Minibinder design against a Pseudomonadota protein-tyrosine-phosphatase

The target is a protein-tyrosine-phosphatase from Pseudomonadota.

Target sequence: MVTPGDSVQTRILLVCMGNICRSPMAHGMVRHRLRELRWQERVAVDSAGTHGYHAGSAPDERAQAATARRGIDISDLRARAVAAEDFTRFDLILAMDEDNLASLREAAAVEYRQKIHLFMEYAAGDAGRSVPDPYYGGPIGFERVLDMVEEATEGLLQRLQAGFDER

Starting minibinder: GEEELREIVENMRKEAEIILNMVRTGKGSKEEIAWRLAQFKYNYKQLKRLYERDPEKYRDILKDFLEESDRFLEEIKKLLQ

The two are predicted to dock like this:
């Protein structure tokens, strides 16, 4: 996570169930792209899970392998559960799938639900898509997740850039 | 694709056997059993939705597995009461 400070304009939280597969891959991809654009001082990104079982764990080795093949290192990330303060601290909370979304909206006070969306809403095409859980699948599932994550990341960055240009 | 879905089903069948053995033998922590069940139920629900959207397309791969999973989940519920 980029050091929080007065210059951070947008805080984004990426959420899946365990915070060891999908959301770390998304976290890594967004972080990587922010660094390439030199936006890491303006946009903070973090990730969390709707379930805390894996708290403290590094990402799943298959997720690390898939991101590493694309030049992205996520080995430093550690799983954590979504906390109550996340709803006030983050400007955007992006769920990987419909079940994550429902869990977040149930946990959030009503006034915070407007910041909780599906991550794939930022992808071109069908905005209602969920990122499938690759946990029980093989390597092809993890690569598919990364393709979807990249698509949504590019859309997210375009939306953020448009907001910067208006300011 | 179809091959990926068959792999998922096979891995979930293996997971169900592991969970059932843990519960029947008393091996494994309560926290581990609860997490494995949560993960299974979560993916089971995803597959059930997929099947319900197009039963004709998924009948051969998913129908028997979803019925097996229903029985597995009922058995676990009884054993944990």
């Amino acid at each position: 996570m980029v050091t929080p400070g007065d210059s951070v304009q947008t805080r984004i939280l990426l959420v899946c169930m365990g915070n060891i597969c999908r959301s770390p891959m998304a976290h890594g991809m967004v972080r990587h792209r922010l660094r390439e654009l030199r936006w890491q001082e303006r946009v903070a990104v973090d990730s969390a899970g709707t379930h805390g079982y894996h708290a403290g764990s590094a990402p799943d080795e298959r997720a690390q392998a898939a991101t590493a093949r694309r030049g992205i290192d996520i080995s430093d990330l550690r799983a954590r559960a979504v906390a109550a303060e996340d709803f006030t601290r983050f400007d955007l909370i992006l769920a990987m799938d419909e079940d994550n979304l429902a869990s977040l909206r149930e946990a959030a006070a009503v006034e915070y639900r407007q910041k909780i969306h599906l991550f794939m809403e930022y992808a071109a095409g069908d905005a209602g898509r969920s990122v499938p859980d690759p946990y029980y699948g093989g390597p092809i599932g993890f690569e598919r997740v990364l393709d979807m994550v990249e698509e949504a990341t590019e859309g997210l960055l375009q939306r953020l850039q448009a907001g910067f240009d208006e300011r | 694709g179809e091959e990926e879905l068959r792999e998922i089903v096979e891995n979930m069948r293996k997971e169900a056997e592991i969970i059932l053995n843990m519960v029947r033998t008393g091996k494994g922590s309560k926290e581990e059993i609860a997490w494995r069940l949560a993960q299974f139920k979560y993916n089971y629900k995803q597959l059930k939705r997929l099947y319900e959207r197009d039963p004709e397309k998924y009948r051969d791969i998913l129908k028997d597995f979803l019925e097996e999973s229903d029985r597995f989940l009922e058995e676990i519920k009884k054993l944990l009461q």

All structures and binding outcomes here are computed predictions, and none has been measured in an experiment.

1. The round tests Glu4Gln in the binder's first helix. Predicted verdict: a roughly equivalent binder. Glu4 forms a salt bridge with target Arg144, while glutamine hydrogen-bonds to that arginine and rests against target Ile140. A neutral polar partner seems able to stand in for the charged one. The starting sequence remains the working design.

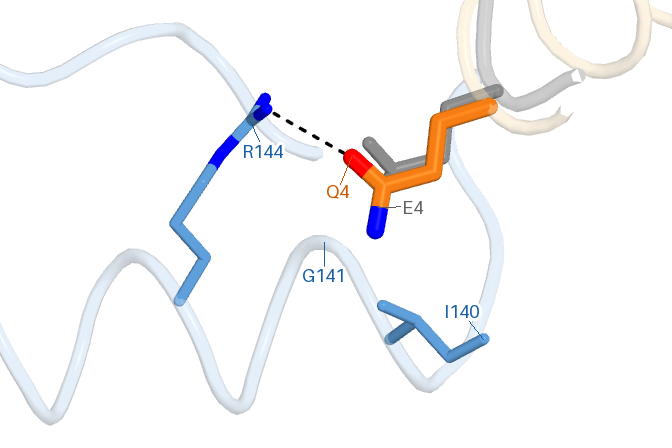
Glu4Gln beside target Ile140, Gly141 and Arg144, with the old side chain in gray, the new one in orange and target residues in blue. Here and below, any dashes link polar atoms that lie close in one sampled model; a bond that most other predictions lack is treated as absent in the text.

2. Tyr42His, in the second helix, is predicted to make the binder far more potent at binding than the working design. Both rings lie against target Met17, Asp99 and Asp133 and hydrogen-bond to target Arg22 and Asp97. Elsewhere, binder Gln46 moves its hydrogen bond from target Asp99 to the Asp133 backbone, and binder Glu4 gains one to the backbone of target Gly141. With its partners unchanged, the smaller ring may simply fit this polar site more comfortably. His42 is carried forward.

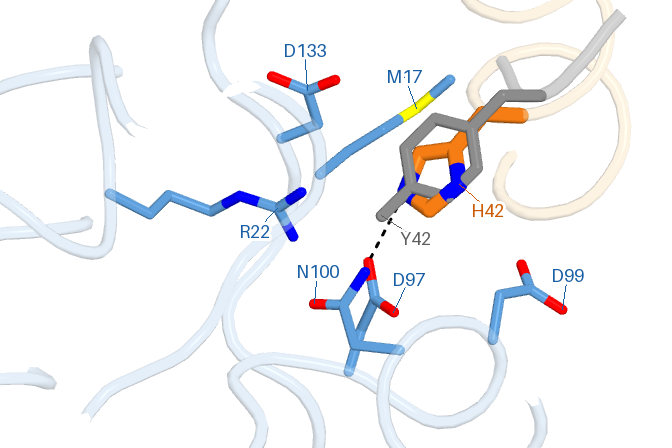
Tyr42His among target Met17, Arg22, Asp97, Asp99, Asn100 and Asp133.

3. Of the working design and its Glu15Gly variant, the better predicted binder is the variant. Glu15, in the first helix, leans on target Tyr136, whereas glycine makes no lasting contact. Binder Trp35 picks up target Gly18, and binder Glu4 loses its bond to target Gly141. These contacts do not readily explain the gain, especially as glycine usually destabilizes a helix. Gly15 joins the working design.

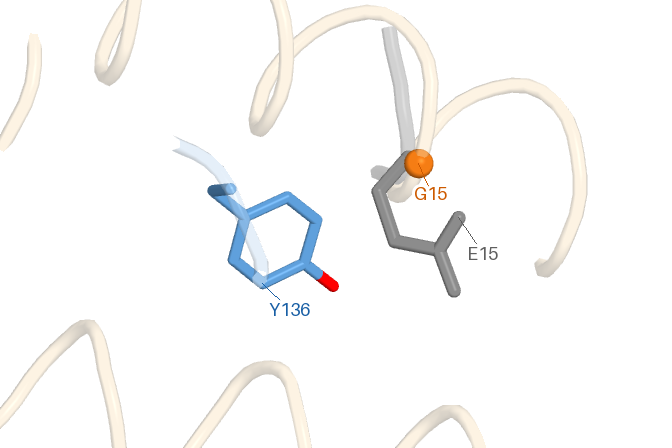
Glu15Gly next to target Tyr136.

4. The variant with Gly15Glu, Gln39His and Lys45Arg is modelled to engage the target more strongly than the working design does. Glu15 returns to target Tyr136. In the second helix, His39 keeps the glutamine's contacts with target Tyr135 and Tyr136, and adds contact with Met17 and a hydrogen bond to Asp133. Arg45 forms a salt bridge with target Asp99, which Lys45 only grazes in the working design. Binder Trp35 loses a hydrogen bond to target His54. The new bonds to the two aspartates plausibly drive the gain, though no swap can be credited alone. All three are kept.

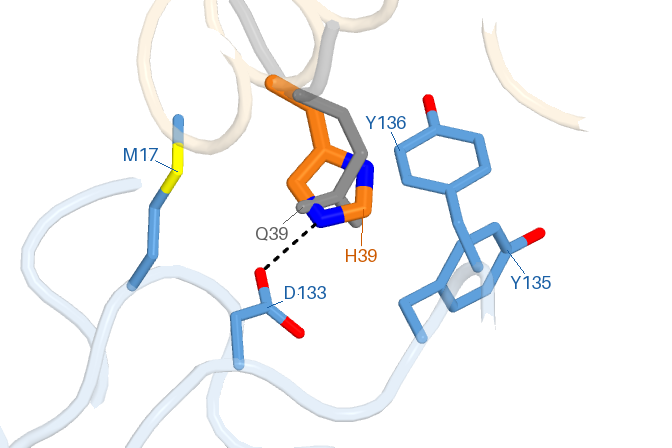
Gln39His with target Met17, Asp133, Tyr135 and Tyr136.

5. Once Arg49His is introduced, predicted binding is about the same as for the working design. Arg49, in the second helix, forms salt bridges with target Glu98 and Asp99, and the shorter histidine holds no steady contact. Those bridges appear dispensable, perhaps because binder Arg45 still pairs with target Asp99. The swap is not adopted.

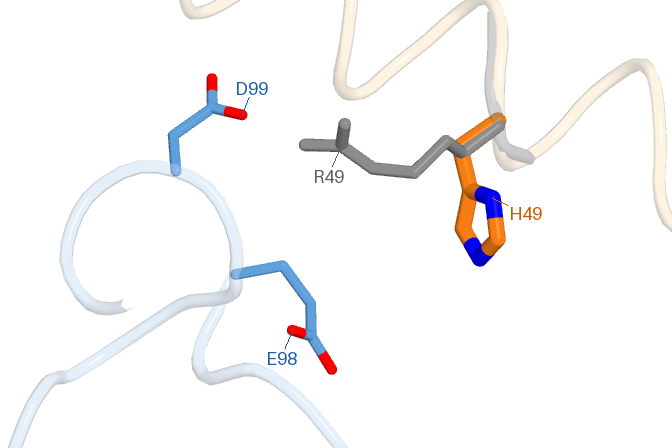
Arg49His near target Glu98 and Asp99.

6. Think of Glu7Lys, Arg45Ile and Gln46Leu together as a large predicted downgrade from the working design. In the first helix, Glu7 skims target Tyr136, Gly137 and Gly138, while lysine settles against Gly137. Ile45 gives up the salt bridge to target Asp99. Leu46 touches target Asp97, abandoning the glutamine's contacts with Pro132 and Asp133, including the backbone hydrogen bond. Binder His39 also loses target Met17, and binder Arg49 its bridge to Asp99. Hydrophobic side chains facing an acidic patch are a likely cause, but the swaps are not tested separately. None is kept.

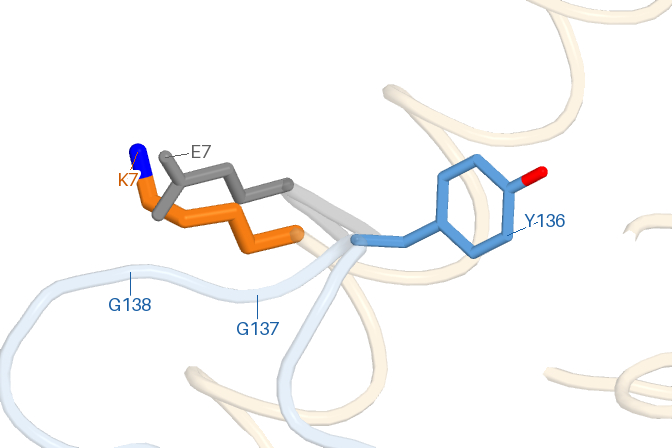
Glu7Lys alongside target Tyr136, Gly137 and Gly138.

7. The round tests Glu32Met in the second helix. Predicted verdict: a binder about equal to the working design. Either side chain lies against target Tyr53, which suggests that this contact does not depend on a negative charge. Glu32 stays.

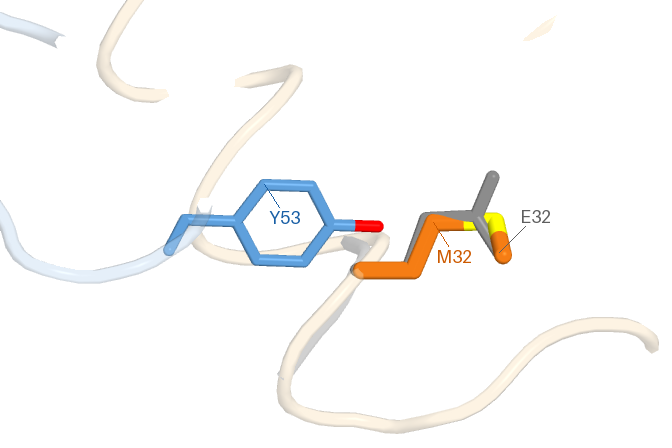
Glu32Met beside target Tyr53.

8. Phe40Tyr is expected to leave the binder about as potent at binding as the working design. Both rings, in the second helix, only brush target Tyr136, and the added hydroxyl finds no hydrogen-bond partner on the target. The position seems peripheral to the interface, and Phe40 stays.

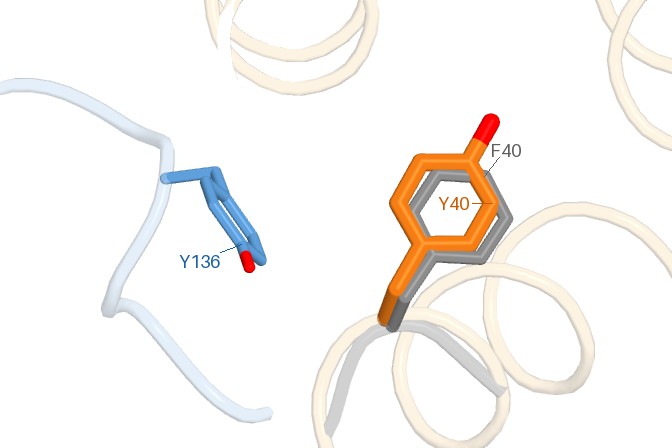
Phe40Tyr near target Tyr136.

9. Between the working design and a variant with Glu4Arg, Glu32Lys and Ala38Leu, the better predicted binder is by far the working design. Glu4 bonds to the backbone of target Gly141 and pairs with Arg144. Arginine instead touches target Ile140 and brings a positive charge close to Arg144. Lys32 retains only a faint contact with target Tyr53, and Leu38, in the second helix, hardly reaches target Met17 and His51, much like alanine. Binder Gln46 also loses its packing against target Asp133. Charge repulsion is a reasonable suspect, although the other swaps may contribute. All three are dropped.

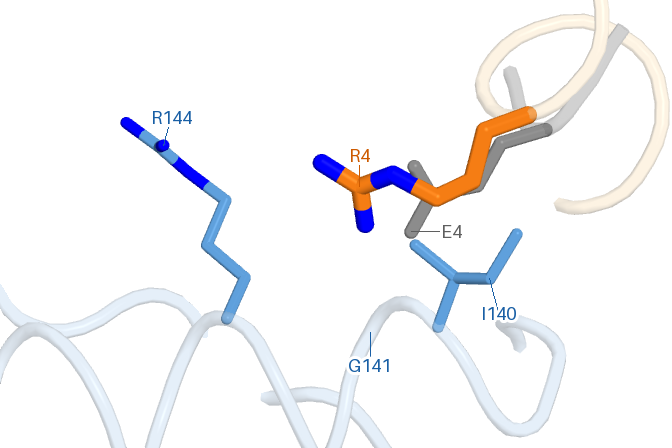
Glu4Arg with target Ile140, Gly141 and Arg144.

10. The variant with Glu7Lys, Glu31Val and Asn43Thr is computed to engage the target less strongly than the working design does. Lys7 again meets target Gly137. In the second helix, Val31 keeps the glutamate's contact with target Tyr53. Thr43 still touches target Tyr136 but loses the asparagine's hydrogen bond and packing with Asp133. Nearby, binder His42 loses its bond to target Arg22, binder His39 leaves target Met17, and binder Gln46 trades contact with target Pro132 for a bond to Asp97. Disturbance of this polar network may account for the decline. The working design is unchanged.

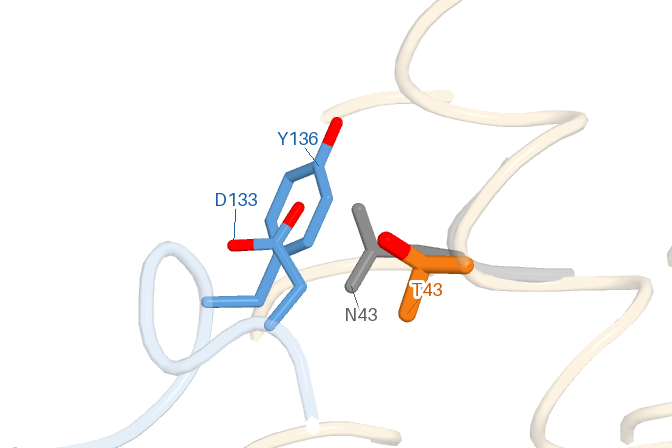
Asn43Thr beside target Asp133 and Tyr136.

11. Once Met12Gln, Glu31Lys and Ala38Val are introduced, the binder is predicted to be far weaker than the working design. Gln12, in the first helix, still touches target Tyr136, and Lys31 still touches target Tyr53. Val38 presses on target Met17, where alanine only skirts Met17 and His51. The contacts do not explain so large a loss. A more polar neighbor for Tyr136, the charge reversal or valine's poor fit to a helix could each play a part. None of the swaps is kept.

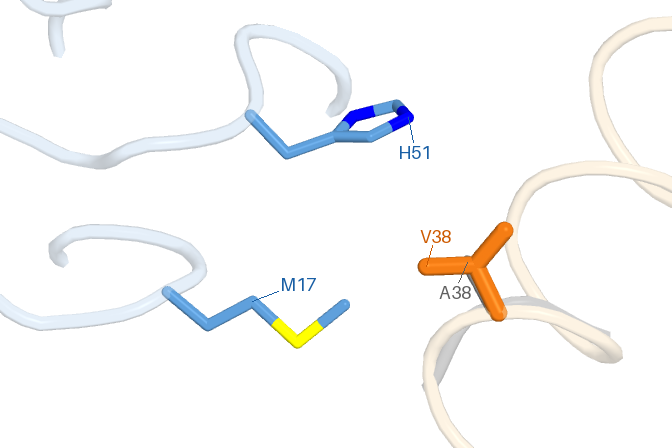
Ala38Val near target Met17 and His51.

12. Think of Trp35Thr as a downgrade to the working design's predicted binding. From the second helix, the tryptophan spans target Met17, Gly18, His51, Tyr53 and His54, of which threonine reaches only Tyr53. Binder Glu32 loses target Tyr53, and binder His39 loses its bond to target Asp133. New hydrogen bonds join binder Glu15 to target Tyr136 and binder His39 to target His54, and binder Ala38 meets target Tyr53. These apparently cannot replace the broad surface of the indole ring. Trp35 stays.

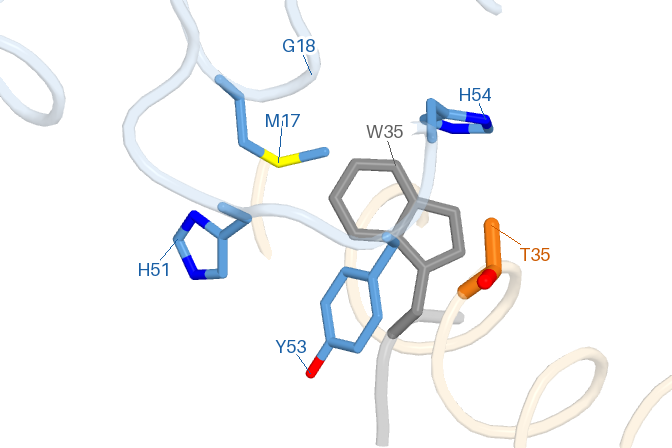
Trp35Thr among target Met17, Gly18, His51, Tyr53 and His54.

13. The round tests Ile8Val, Asn11Asp and Arg45Met. Predicted verdict: an impaired binder relative to the working design. In the first helix, the shorter Val8 keeps target Tyr136 but loses Gly137. Asp11 stays against target Tyr136, while its hydrogen bond shifts from that residue's backbone to the backbone of Gly137. Met45 forfeits the salt bridge to target Asp99, and binder Glu4 gains contact with target Ile140. As in round 6, removing the charge at position 45 may matter, but neither round isolates it. The swaps are discarded.

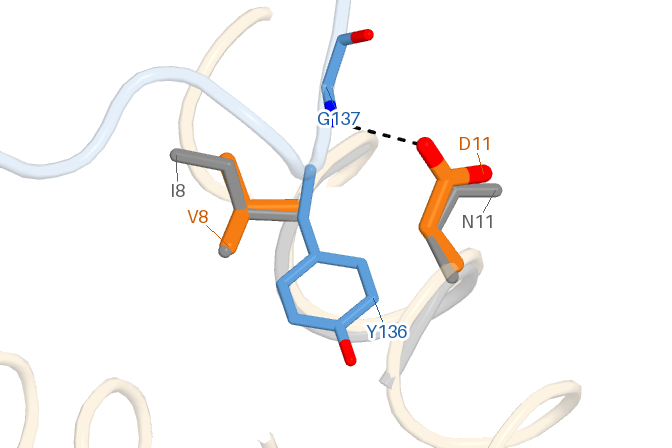
Asn11Asp and Ile8Val beside target Tyr136 and Gly137.

14. Ile8Lys, His39Tyr and His42Tyr together are predicted to make the binder far less potent at binding than the working design. Beforehand, Ile8 rests on target Tyr136 and Gly137, His39 bonds to target Asp133, and His42 bonds to target Arg22 and Asp97. The variant cannot be placed reliably on the target, so its contacts are unknown. Round 2 suggests that restoring Tyr42 costs something, but the starting design accommodates that tyrosine, so the other swaps probably contribute. None is carried forward.

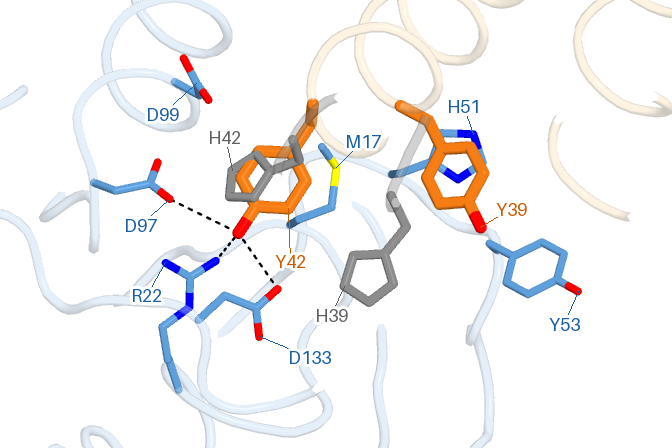
His42Tyr and His39Tyr with target Met17, Arg22, His51, Tyr53, Asp97, Asp99 and Asp133.

15. Of the working design and its Glu4Phe variant, the better predicted binder is the working design. Phenylalanine spreads across target Gly137, Ile140, Gly141 and Arg144, but cannot make the glutamate's backbone hydrogen bond to Gly141 or its salt bridge to Arg144. Since glutamine is tolerated in round 1, a polar partner for Arg144 seems to count for more than wider packing. Glu4 stays.

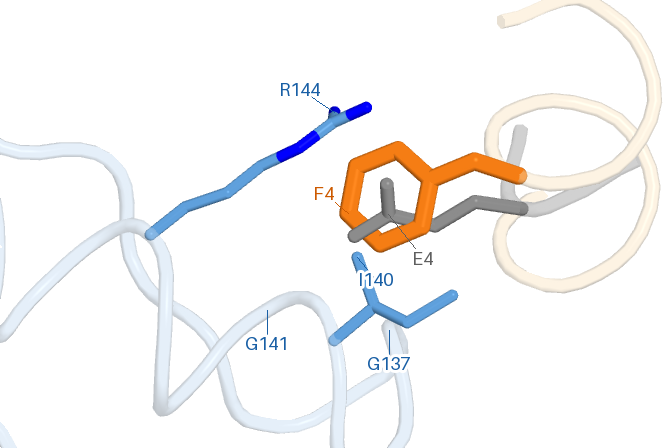
Glu4Phe with target Gly137, Ile140, Gly141 and Arg144.

The best design overall is the working design from round 4. It differs from the start by Gln39His, Tyr42His and Lys45Arg, with Glu15 restored. It is predicted to bind far better than the start, and its interface is modelled with confidence.

Final sequence: GEEELREIVENMRKEAEIILNMVRTGKGSKEEIAWRLAHFKHNYRQLKRLYERDPEKYRDILKDFLEESDRFLEEIKKLLQ

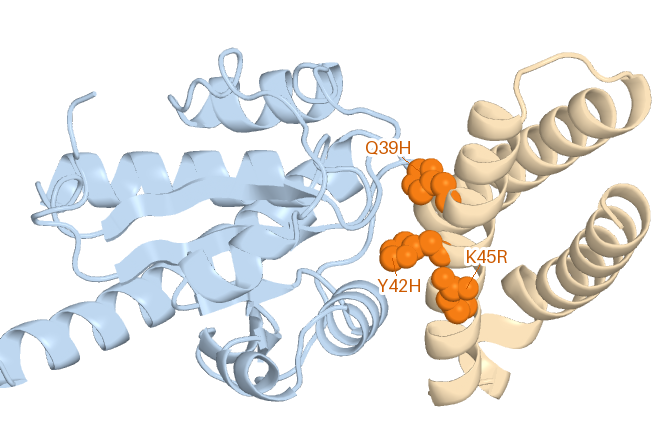
The whole final complex, with the target in pale blue, the binder in pale orange and the side chains changed by Gln39His, Tyr42His and Lys45Arg as orange spheres.

The predictions favor a second helix that offers polar side chains to the target's acidic patch. Histidine at binder position 42, bonded to target Arg22 and Asp97, has the clearest support. Binder His39, Asn43 and Gln46 hydrogen-bond to target Asp133, and binder Arg45 pairs with target Asp99, though the evidence for these comes only from combined swaps. The predictions also favor a large aromatic at binder position 35, where tryptophan covers the target loops around Met17 and Tyr53.

On the first helix, they favor glutamate or glutamine at position 4, facing target Arg144. Binder Ile8, Asn11 and Met12 gather around target Tyr136 and seem worth retaining, though none is tested alone. The Glu15 contact appears optional, and Glu32Met, Phe40Tyr and Arg49His are each tolerated. The predictions argue against tyrosine at binder position 42, threonine at 35 and phenylalanine at 4. With less certainty, they also argue against a positive charge at 4, hydrophobic residues at 45 and 46, and side chains larger than alanine at 38.